# Side-Chain Substitutions in a Three-Helix Minibinder Against an NTF2 Family Protein

## The acidic helix and the design that meets it

The most distinctive residue of this site is an aspartate on a target helix, one turn before a leucine and a methionine, so a binder must answer charge and grease side by side. The target is a nuclear transport factor 2 family protein from Bacteroidota. Structures and outcomes here are all computed, not measured, and experiments could show different binding effects.

Target sequence: MKLKYALIPLIGLFYSCQTEADDTSSIDAFEKNSATVMAYLNGFQKESLDYDALFSENAIMLNTKIGATIDSIPIADIKLMDQAEWDLYDFEILGEINLLPGVNSKTKKVDGSVRYYGTWRTTKAATDSTPEIQTDVRLYESFDFDEAGKIRYQQFYGDLTASDNILEGK

Starting binder sequence: DEEERERNAFRSAYQELLDAINNSDSASDERKEELRKALKSAFARGFRTGNIGKYASAFLEVYEALRRS

Backbone model:
């Protein structure tokens, strides 16, 4: 009887180590998916993305503006939007790029998703008649992945409207 | 699907107007670049904000400016 109760705590500790093996599998997925996010973040700054390599065919960007009539933006429109933004501005991440494992809101476990917090500098180049304009915005970006490790969902949170207004003189 | 139709109409209007700017015989190169930048700004913001109606009116302003060039 007493020896059985003493062994139960030891078995519980052993199961805790086995539970860490499950967490390790999700952390391995996070590390692989982090390489994809790093390629995206660096490629966006270089204004060159291999969308087929990085994004699922059915990938979407979720719109975060309150009152938006368009809730999601499919990959074909993301490509056009990105090109338009690159034609207008230069983009730079300030500081170290730190990626964090995401936690699933329903299971409360690490699920291979990637979270990014950072500061983006957007630059509108000077012209003969206008000065250079820069904005620095803290952004949160959330990335979810398909079974092949390609980005399936992307979200942005930050004061993007204020940045756009400053860049365009509003 | 109404949302998809709205996105497609907005994208098509953008592409048609961009082509019209690029193919204009009467607008100067400097004027074309100014109009392209205004158009691209409205396009990107329309999708980013989800407020296509507001930025579609900016397309009309670009169109009228091109016609007067």
């Amino acid at each position: 009887m007493k020896l059985k109760y003493a062994l139960i705590p030891l078995i519980g500790l052993f199961y805790s180590c086995q539970t860490e093996a499950d967490d390790t599998s999700s952390i391995d997925a996070f590390e692989k998916n982090s390489a994809t996010v790093m390629a995206y973040l660096n490629g966006f700054q270089k204004e060159s993305l291999d969308y087929d390599a990085l994004f699922s065919e059915n990938a979407i960007m979720l719109n975060t503006k309150i009152g938006a009539t368009i809730d999601s933006i499919p990959i074909a429109d993301i490509k056009l939007m990105d090109q338009a933004e690159w034609d207008l501005y230069d983009f730079e991440i300030l500081g170290e790029i730190n990626l964090l494992p995401g936690v699933n809101s329903k299971t409360k476990k690490v699920d291979g998703s990637v979270r990014y917090y950072g500061t983006w500098r957007t630059t509108k180049a000077a012209t003969d008649s206008t000065p250079e304009i820069q904005t620095d915005v803290r952004l949160y970006e959330s990335f979810d992945f398909d079974e092949a490790g390609k980005i399936r969902y992307q979200q942005f949170y930050g004061d993007l409207t204020a940045s756009d207004n400053i860049l365009e003189g509003k | 699907d109404e949302e998809e139709r709205e996105r497609n109409a907005f994208r098509s209007a953008y592409q048609e107007l961009l082509d019209a700017i690029n193919n204009s015989d009467s607008a100067s190169d400097e004027r074309k670049e100014e109009l392209r930048k205004a158009l691209k700004s409205a396009f990107a913001r329309g999708f980013r904000t989800g407020n296509i109606g507001k930025y579609a009116s900016a397309f009309l302003e670009v169109y009228e400016a091109l016609r007067r060039s």

That aspartate is D77, and its greasy neighbors are L80 and M81. The same helix continues through A84, E85, D87 and L88. Beside it lie a strand and loop carrying I70, I73 and P74, and a second patch with D164, E168 and K170. The binder is a 69-residue minibinder. Its helix 1 places R7 and R11 near D77, while helix 2 sets F43 on L80 and M81, F47 on I73 and D77, and R48 between E85 and D164. This design is the first reference, and each variant below is compared with the best design so far.

## Helix 1 and the arginine near D164

The first variant combines R to K at position 11 with V in place of R at position 45. In this binder, the pair is predicted to reduce binding by a large margin. In the reference, the binder's R11 pairs with the target's D77 and rests on L80, while R45 lies against D164 and E168. The variant's modelled pose is too uncertain to read new contacts. Lysine keeps the charge at position 11, but valine removes it at position 45, which may matter beside two target acids. The reference stays.

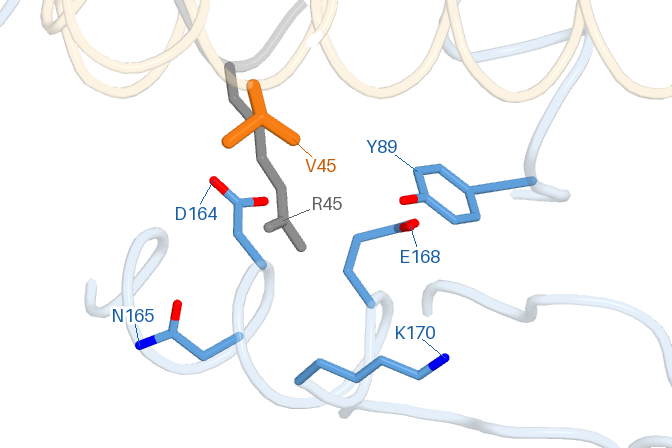
Close-up of R45V, with the old side chain in gray, the new one in orange and target residues in blue, including D164, E168 and K170. Throughout, dashed lines are the polar contacts of just the one model drawn; a bond that most other predictions lack is treated as absent in the text.

The next variant shortens E to D at position 6 and replaces Y with M at position 14, both on helix 1. With these in place, the binder appears, by prediction, to fall far short of the reference. Beforehand, E6 makes only light contact with the target's T69 and I70, and Y14 only grazes A84. The new pose is again unreliable, and such slight contacts don't explain so large a loss. Neither substitution is kept.

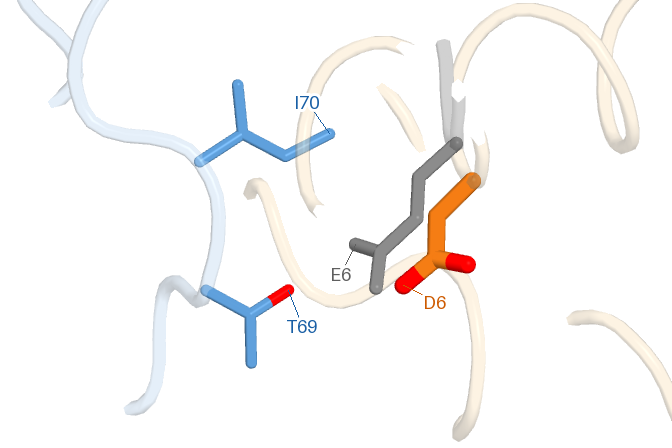
Close-up of E6D near the target's T69 and I70.

## The middle of helix 2, over M81 and E85

Here E becomes A at position 30 and A becomes L at position 44. The two substitutions leave the binder a stronger binder, by prediction, and the gain is plain. Position 30 has no steady target contact before or after. At position 44, the original alanine touches only the target's E85, whereas leucine reaches M81, A84 and E85. The binder's F47 also gains contact with M81, although R48 loses L160. A larger greasy side chain probably covers this part of the helix better, but the pair was not separated. Both substitutions carry forward into the new reference.

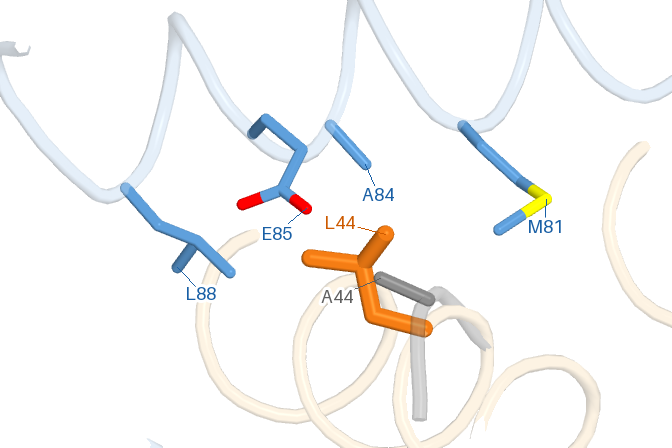
Close-up of A44L beside the target's M81, A84, E85 and L88.

The following variant places L for E at position 6 and D for R at position 45. The short version for this pair: likely much worse binding, as modelled. The binder's E6 gives up a hydrogen bond to the target's T69, and L6 finds no steady contact. D45 forms a salt bridge with K170, where R45 had only brushed D164. That new bridge does not rescue the design, perhaps because an acid also sits near D164 and E168. The loss belongs to the pair, and the reference is unchanged.

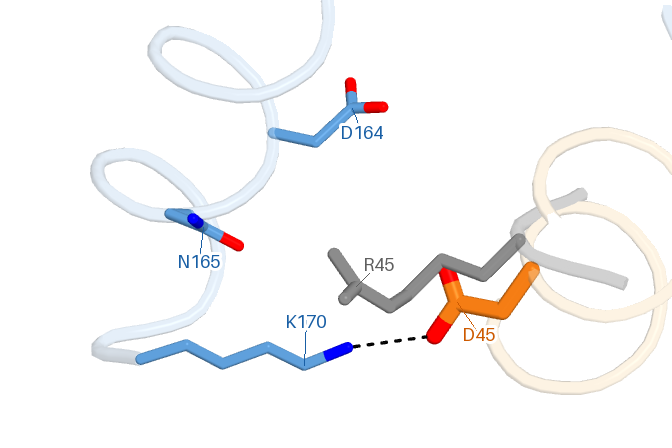
Close-up of R45D near the target's D164, N165 and K170.

Next come K for L at position 44 and E for R at position 48. In this binder, the combination is predicted to reduce binding sharply. The reference has L44 against the target's M81, A84 and E85, and R48 in salt bridges with E85 and D164. The variant has no dependable pose, so its replacement contacts cannot be read. A likely factor is charge: glutamate at position 48 would face two target acids that arginine had been pairing with. Neither change is adopted.

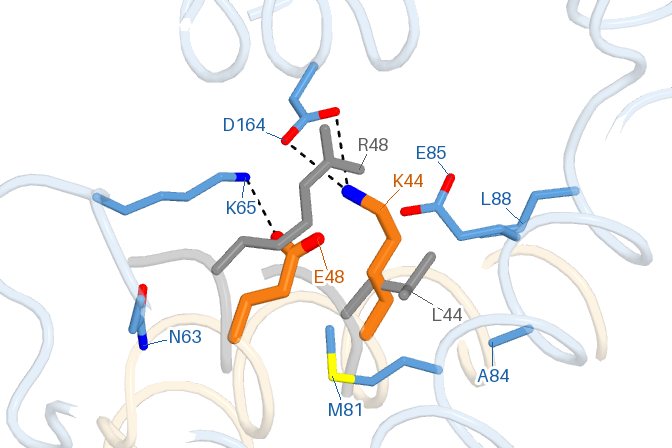
Close-up of L44K and R48E near the target's M81, E85 and D164.

## The aromatic contact with D77 and its surroundings

This variant pairs D to S at position 25, in a loop, with F to Y at position 47. With both in place, the binder appears to underperform the reference, a plain loss in the predictions. Position 25 has no steady target contact in either form. Y47 keeps the packing of F47 on the target's I70, D77 and M81, adds I73, and gains a hydrogen bond to D77. The backbone hydrogen bond from position 47 to N63 also remains. The extra polar contact evidently doesn't pay in the model; one inference is that a hydroxyl group is costly among I70, I73 and M81. The reference keeps D25 and F47.

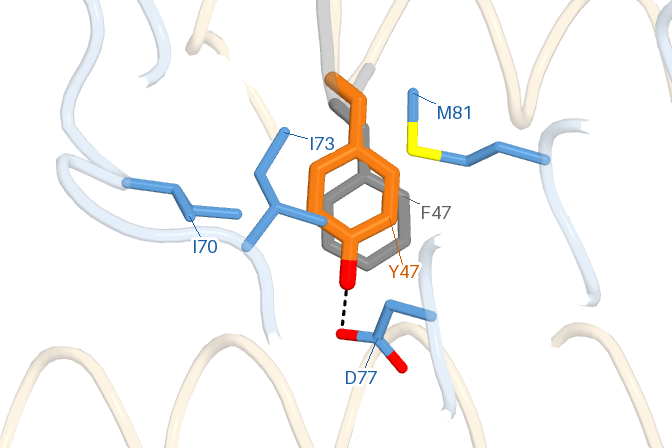
Close-up of F47Y near the target's I70, I73, D77 and M81.

Two helix 1 residues now become leucine: E at position 6 and Q at position 15. The pair leaves the binder a better binder, by prediction, with a plain gain. L6 loses the hydrogen bond that E6 made to the target's T69 and settles on nothing steadily. Q15 had only light contact with L80, while L15 packs firmly against it. Greasy contact with L80 is a reasonable explanation, though the two substitutions arrive together. Both enter the reference.

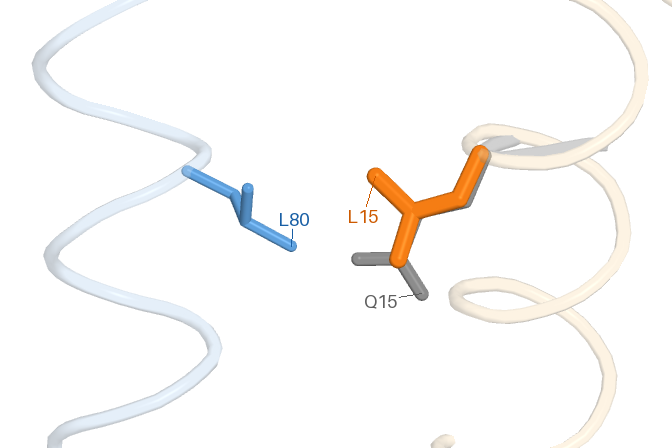
Close-up of Q15L beside the target's L80.

The next variant changes A to M at position 56 and S to K at position 57, both on helix 3. The short version: likely better binding, again by a plain margin in the model. None of the old or new side chains makes steady contact with the target, so the contacts do not explain the gain. Both substitutions are carried forward all the same.

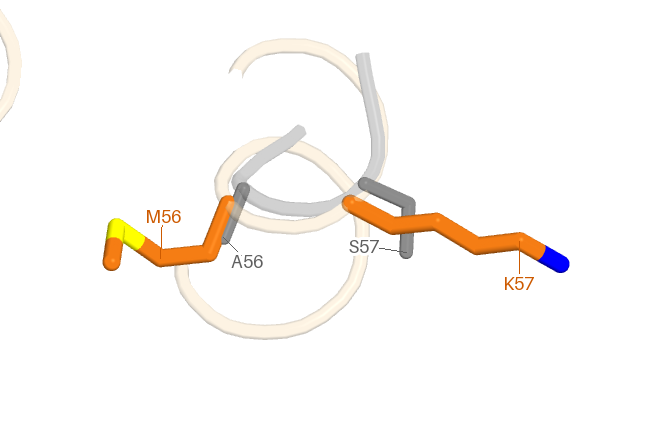
Close-up of A56M and S57K on the binder, with no target residue near enough to be drawn.

In this variant, F becomes I at position 43 and Y at position 47. In this binder, the two are predicted to reduce binding, a plain loss. F43 rests on the target's L80 and M81, but I43 makes only light contact with L80 and A84. Y47 again gains a hydrogen bond to D77, yet it loses its packing on I70 and I73. Elsewhere, the binder's L15 lets go of L80 and L44 of M81. Isoleucine's smaller, non-aromatic side chain may fill the space over L80 and M81 poorly. The reference keeps both phenylalanines.

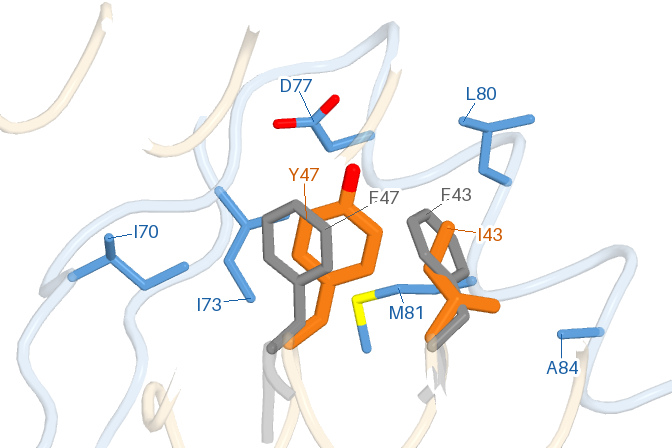
Close-up of F43I and F47Y near the target's I70, D77, L80 and M81.

Position 47 changes from F to Y once more, now with D for R at position 45. With these substitutions, the binder appears to bind less well than the reference, a plain predicted loss. Y47 keeps every contact of F47 and adds a hydrogen bond to the target's D77. D45 exchanges packing on E168 for a salt bridge with K170. Two polar gains thus accompany a weaker prediction, possibly because D45 brings negative charge close to D164 and E168. Nothing is carried forward.

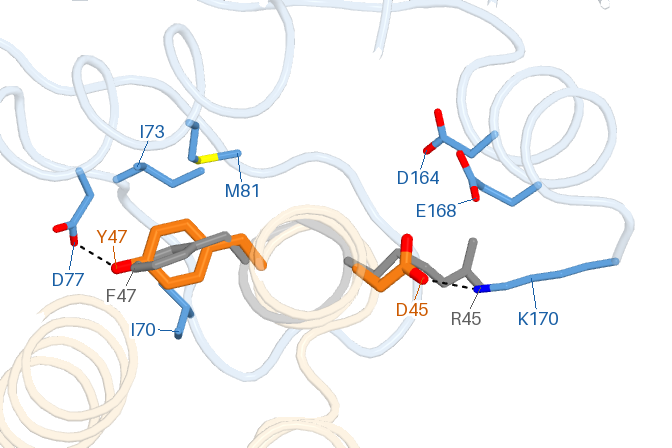
Close-up of R45D and F47Y near the target's D77, M81, E168 and K170.

## The loop before helix 3, and the edge of helix 1

This variant has D for N at position 51 and F for Y at position 55. It leaves the binder an equally good binder, as far as the model can tell. N51 touches the target's T69 only lightly and D51 not steadily; position 55 has no steady contact in either form. Little contact is at stake, which fits the flat result. The reference is retained without either change.

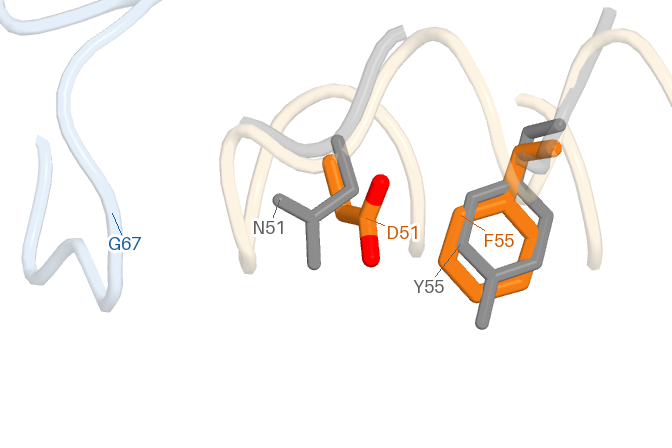
Close-up of N51D and Y55F near the target's G67.

Next, M replaces R at position 7 and D replaces S at position 41. The short version: likely far worse binding, by prediction. M7 still packs on the target's I70 and P74, just as R7 did. D41 forms a salt bridge with K170 but also sits close to the like-charged E168. The binder's E3 loses its hydrogen bond to the backbone of S72, while R45 gains one to N165. Both substitutions make the binder more negative against a largely acidic site, a plausible reason for the loss. R7 and S41 remain.

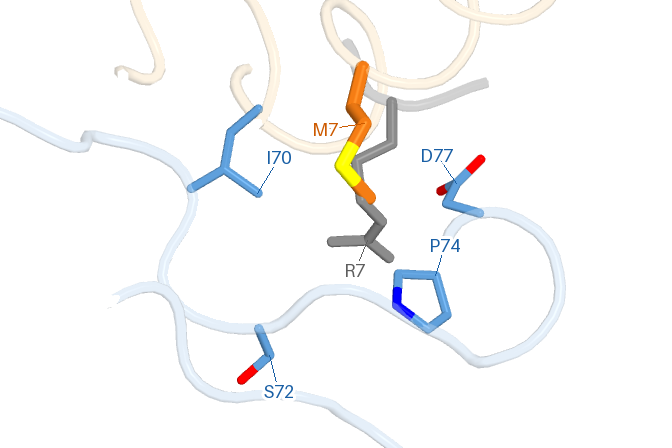
Close-up of R7M near the target's I70, S72, P74 and D77.

## Helix 2 between the two acidic patches

Here K replaces L at position 44, and G replaces R at position 45. In this binder, the pair is predicted to cut binding heavily. L44 had covered the target's M81, A84 and E85, and R45 had packed on E168. No trustworthy pose emerges for the variant. Replacing leucine's greasy side chain with a charged one over M81 and A84 is a likely contributor, but glycine's share is unknown. The reference stands.

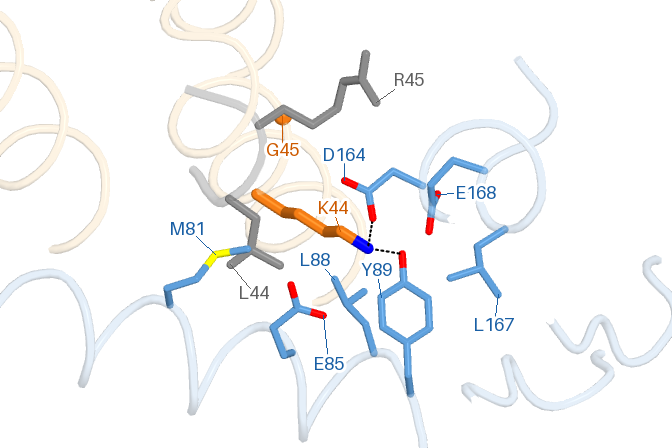
Close-up of L44K and R45G near the target's M81, E85, D164 and E168.

The next variant carries M for F at position 43 and W for R at position 45. With the pair in place, the binder appears, in the predictions, to trail the reference by a wide margin. M43 keeps contact with the target's L80 and M81. W45 moves its packing from E168 to D164, and the binder's E3 loses its packing on I70 and its hydrogen bonds to the backbones of D71 and S72. Tryptophan is large but lacks arginine's positive charge, which may matter beside these acids. Neither change is kept.

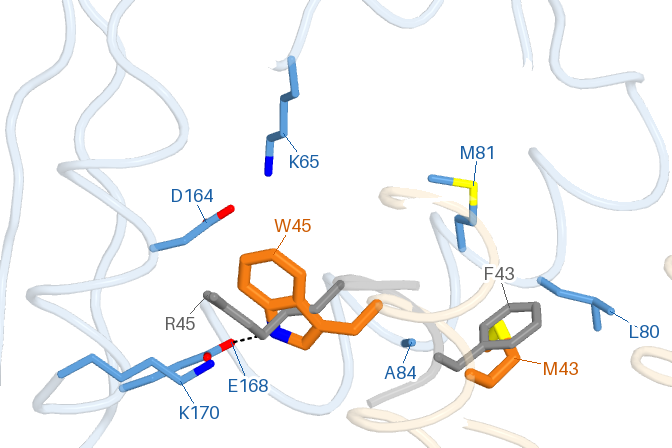
Close-up of F43M and R45W near the target's L80, M81, D164 and E168.

This variant trims two side chains: K to S at position 37 and I to V at position 52. It leaves the binder an equally good binder, by prediction. S37 only lightly touches the target's L88, where K37 had packed, while V52 still packs on I70 as I52 did. Valine is only slightly smaller than isoleucine, consistent with that retained contact. The reference keeps K37 and I52.

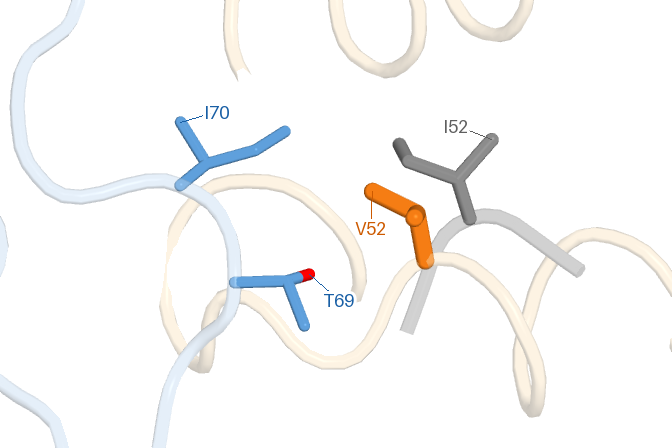
Close-up of I52V near the target's T69 and I70.

## The glycine turn and the paired arginine

Now Y replaces R at position 45, and F replaces G at position 50. The short version: likely worse binding, a plain loss in the model. Y45 packs on the target's D164 and E168 and hydrogen-bonds to Y89. F50 packs on N63, A68, I70 and I73, but the backbone hydrogen bond from position 50 to T69 disappears. Phenylalanine's bulk may be what disrupts that bond, so more contact does not mean a better prediction here. Both original residues stay.

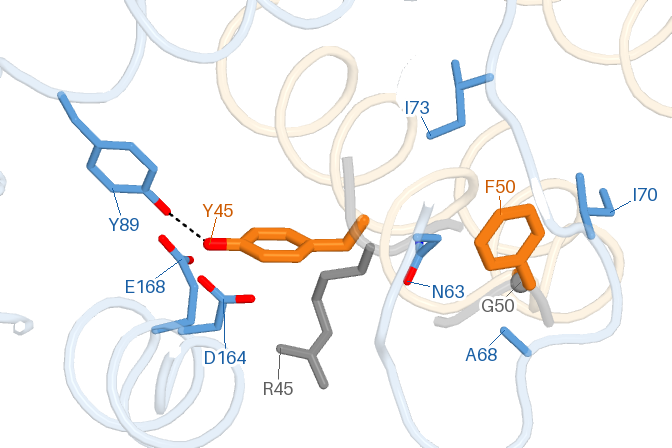
Close-up of R45Y and G50F near the target's A68, I70, Y89 and D164.

This variant has A for E at position 3 and E for R at position 48. In this binder, the two are predicted to reduce binding, plainly. A3 loses the packing on the target's I70 and the hydrogen bonds to the backbones of D71 and S72. E48 finds a salt bridge with K65 but now sits near the like-charged E85 and D164, which R48 had paired with. That reversal of charge is a likely cost, though the loss of E3 may contribute too. The reference is unchanged.

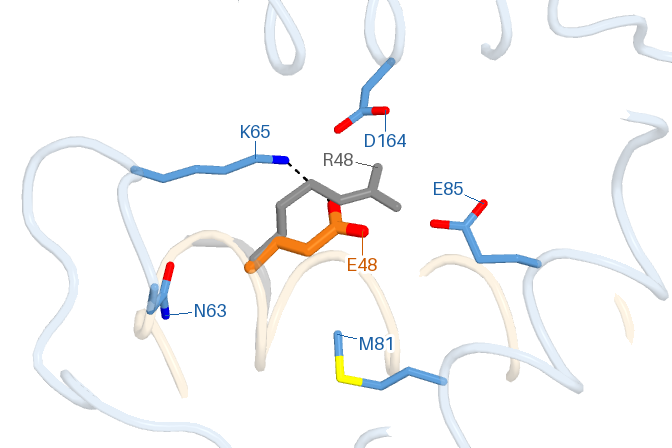
Close-up of R48E near the target's K65, E85 and D164.

## The assembled interface

The best design overall is the reference left standing, with E6L, Q15L, E30A, A44L, A56M and S57K. It is predicted to bind far better than the starting design, and its modelled interface is confident.

Final binder sequence: DEEERLRNAFRSAYLELLDAINNSDSASDARKEELRKALKSAFLRGFRTGNIGKYMKAFLEVYEALRRS

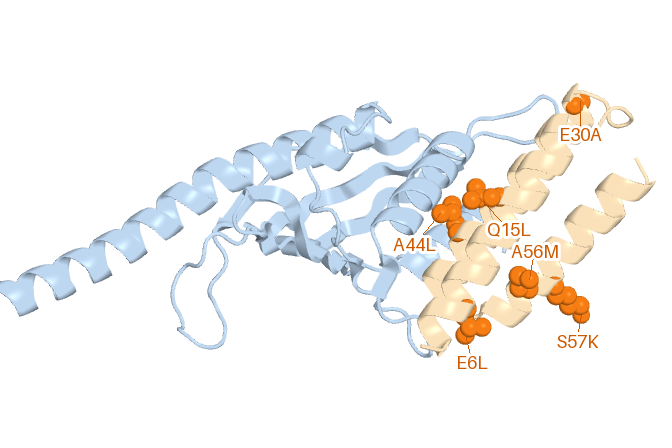
The whole final complex, with the target in pale blue, the binder in pale orange and the side chains that differ from the start as orange spheres.

## What this target wants from a binder

The predictions favor a greasy center on helix 2. Phenylalanine at positions 43 and 47 covers the target's L80, M81, I70 and I73, and tyrosine at 47 accompanies a loss each time despite its hydrogen bond to D77. Leucine at 44 suits M81 and A84, while lysine there appears only in much weaker variants. Leucine at 15 probably helps by covering L80.

Around that center, the acids favor positive charge. R48 pairs with E85 and D164, and both variants with glutamate there do worse. At position 45, arginine outlasts valine, aspartate, glycine, tryptophan and tyrosine, though always with a second substitution present. R11 and K40 make salt bridges with D77 and D87, but neither position is tested alone.

At the edge, the predictions favor keeping E3, whose side chain holds the backbones of D71 and S72, and a small glycine at 50, whose backbone reaches T69. Position 52 accepts isoleucine or valine against I70. The main things to avoid are added acids near E85, D164 and E168, even when a nearby lysine offers a salt bridge, and polar groups placed over the greasy center. Because every variant joins two substitutions, these remain patterns rather than isolated effects, and the gain seen with M56 and K57 has no explanation in the contacts.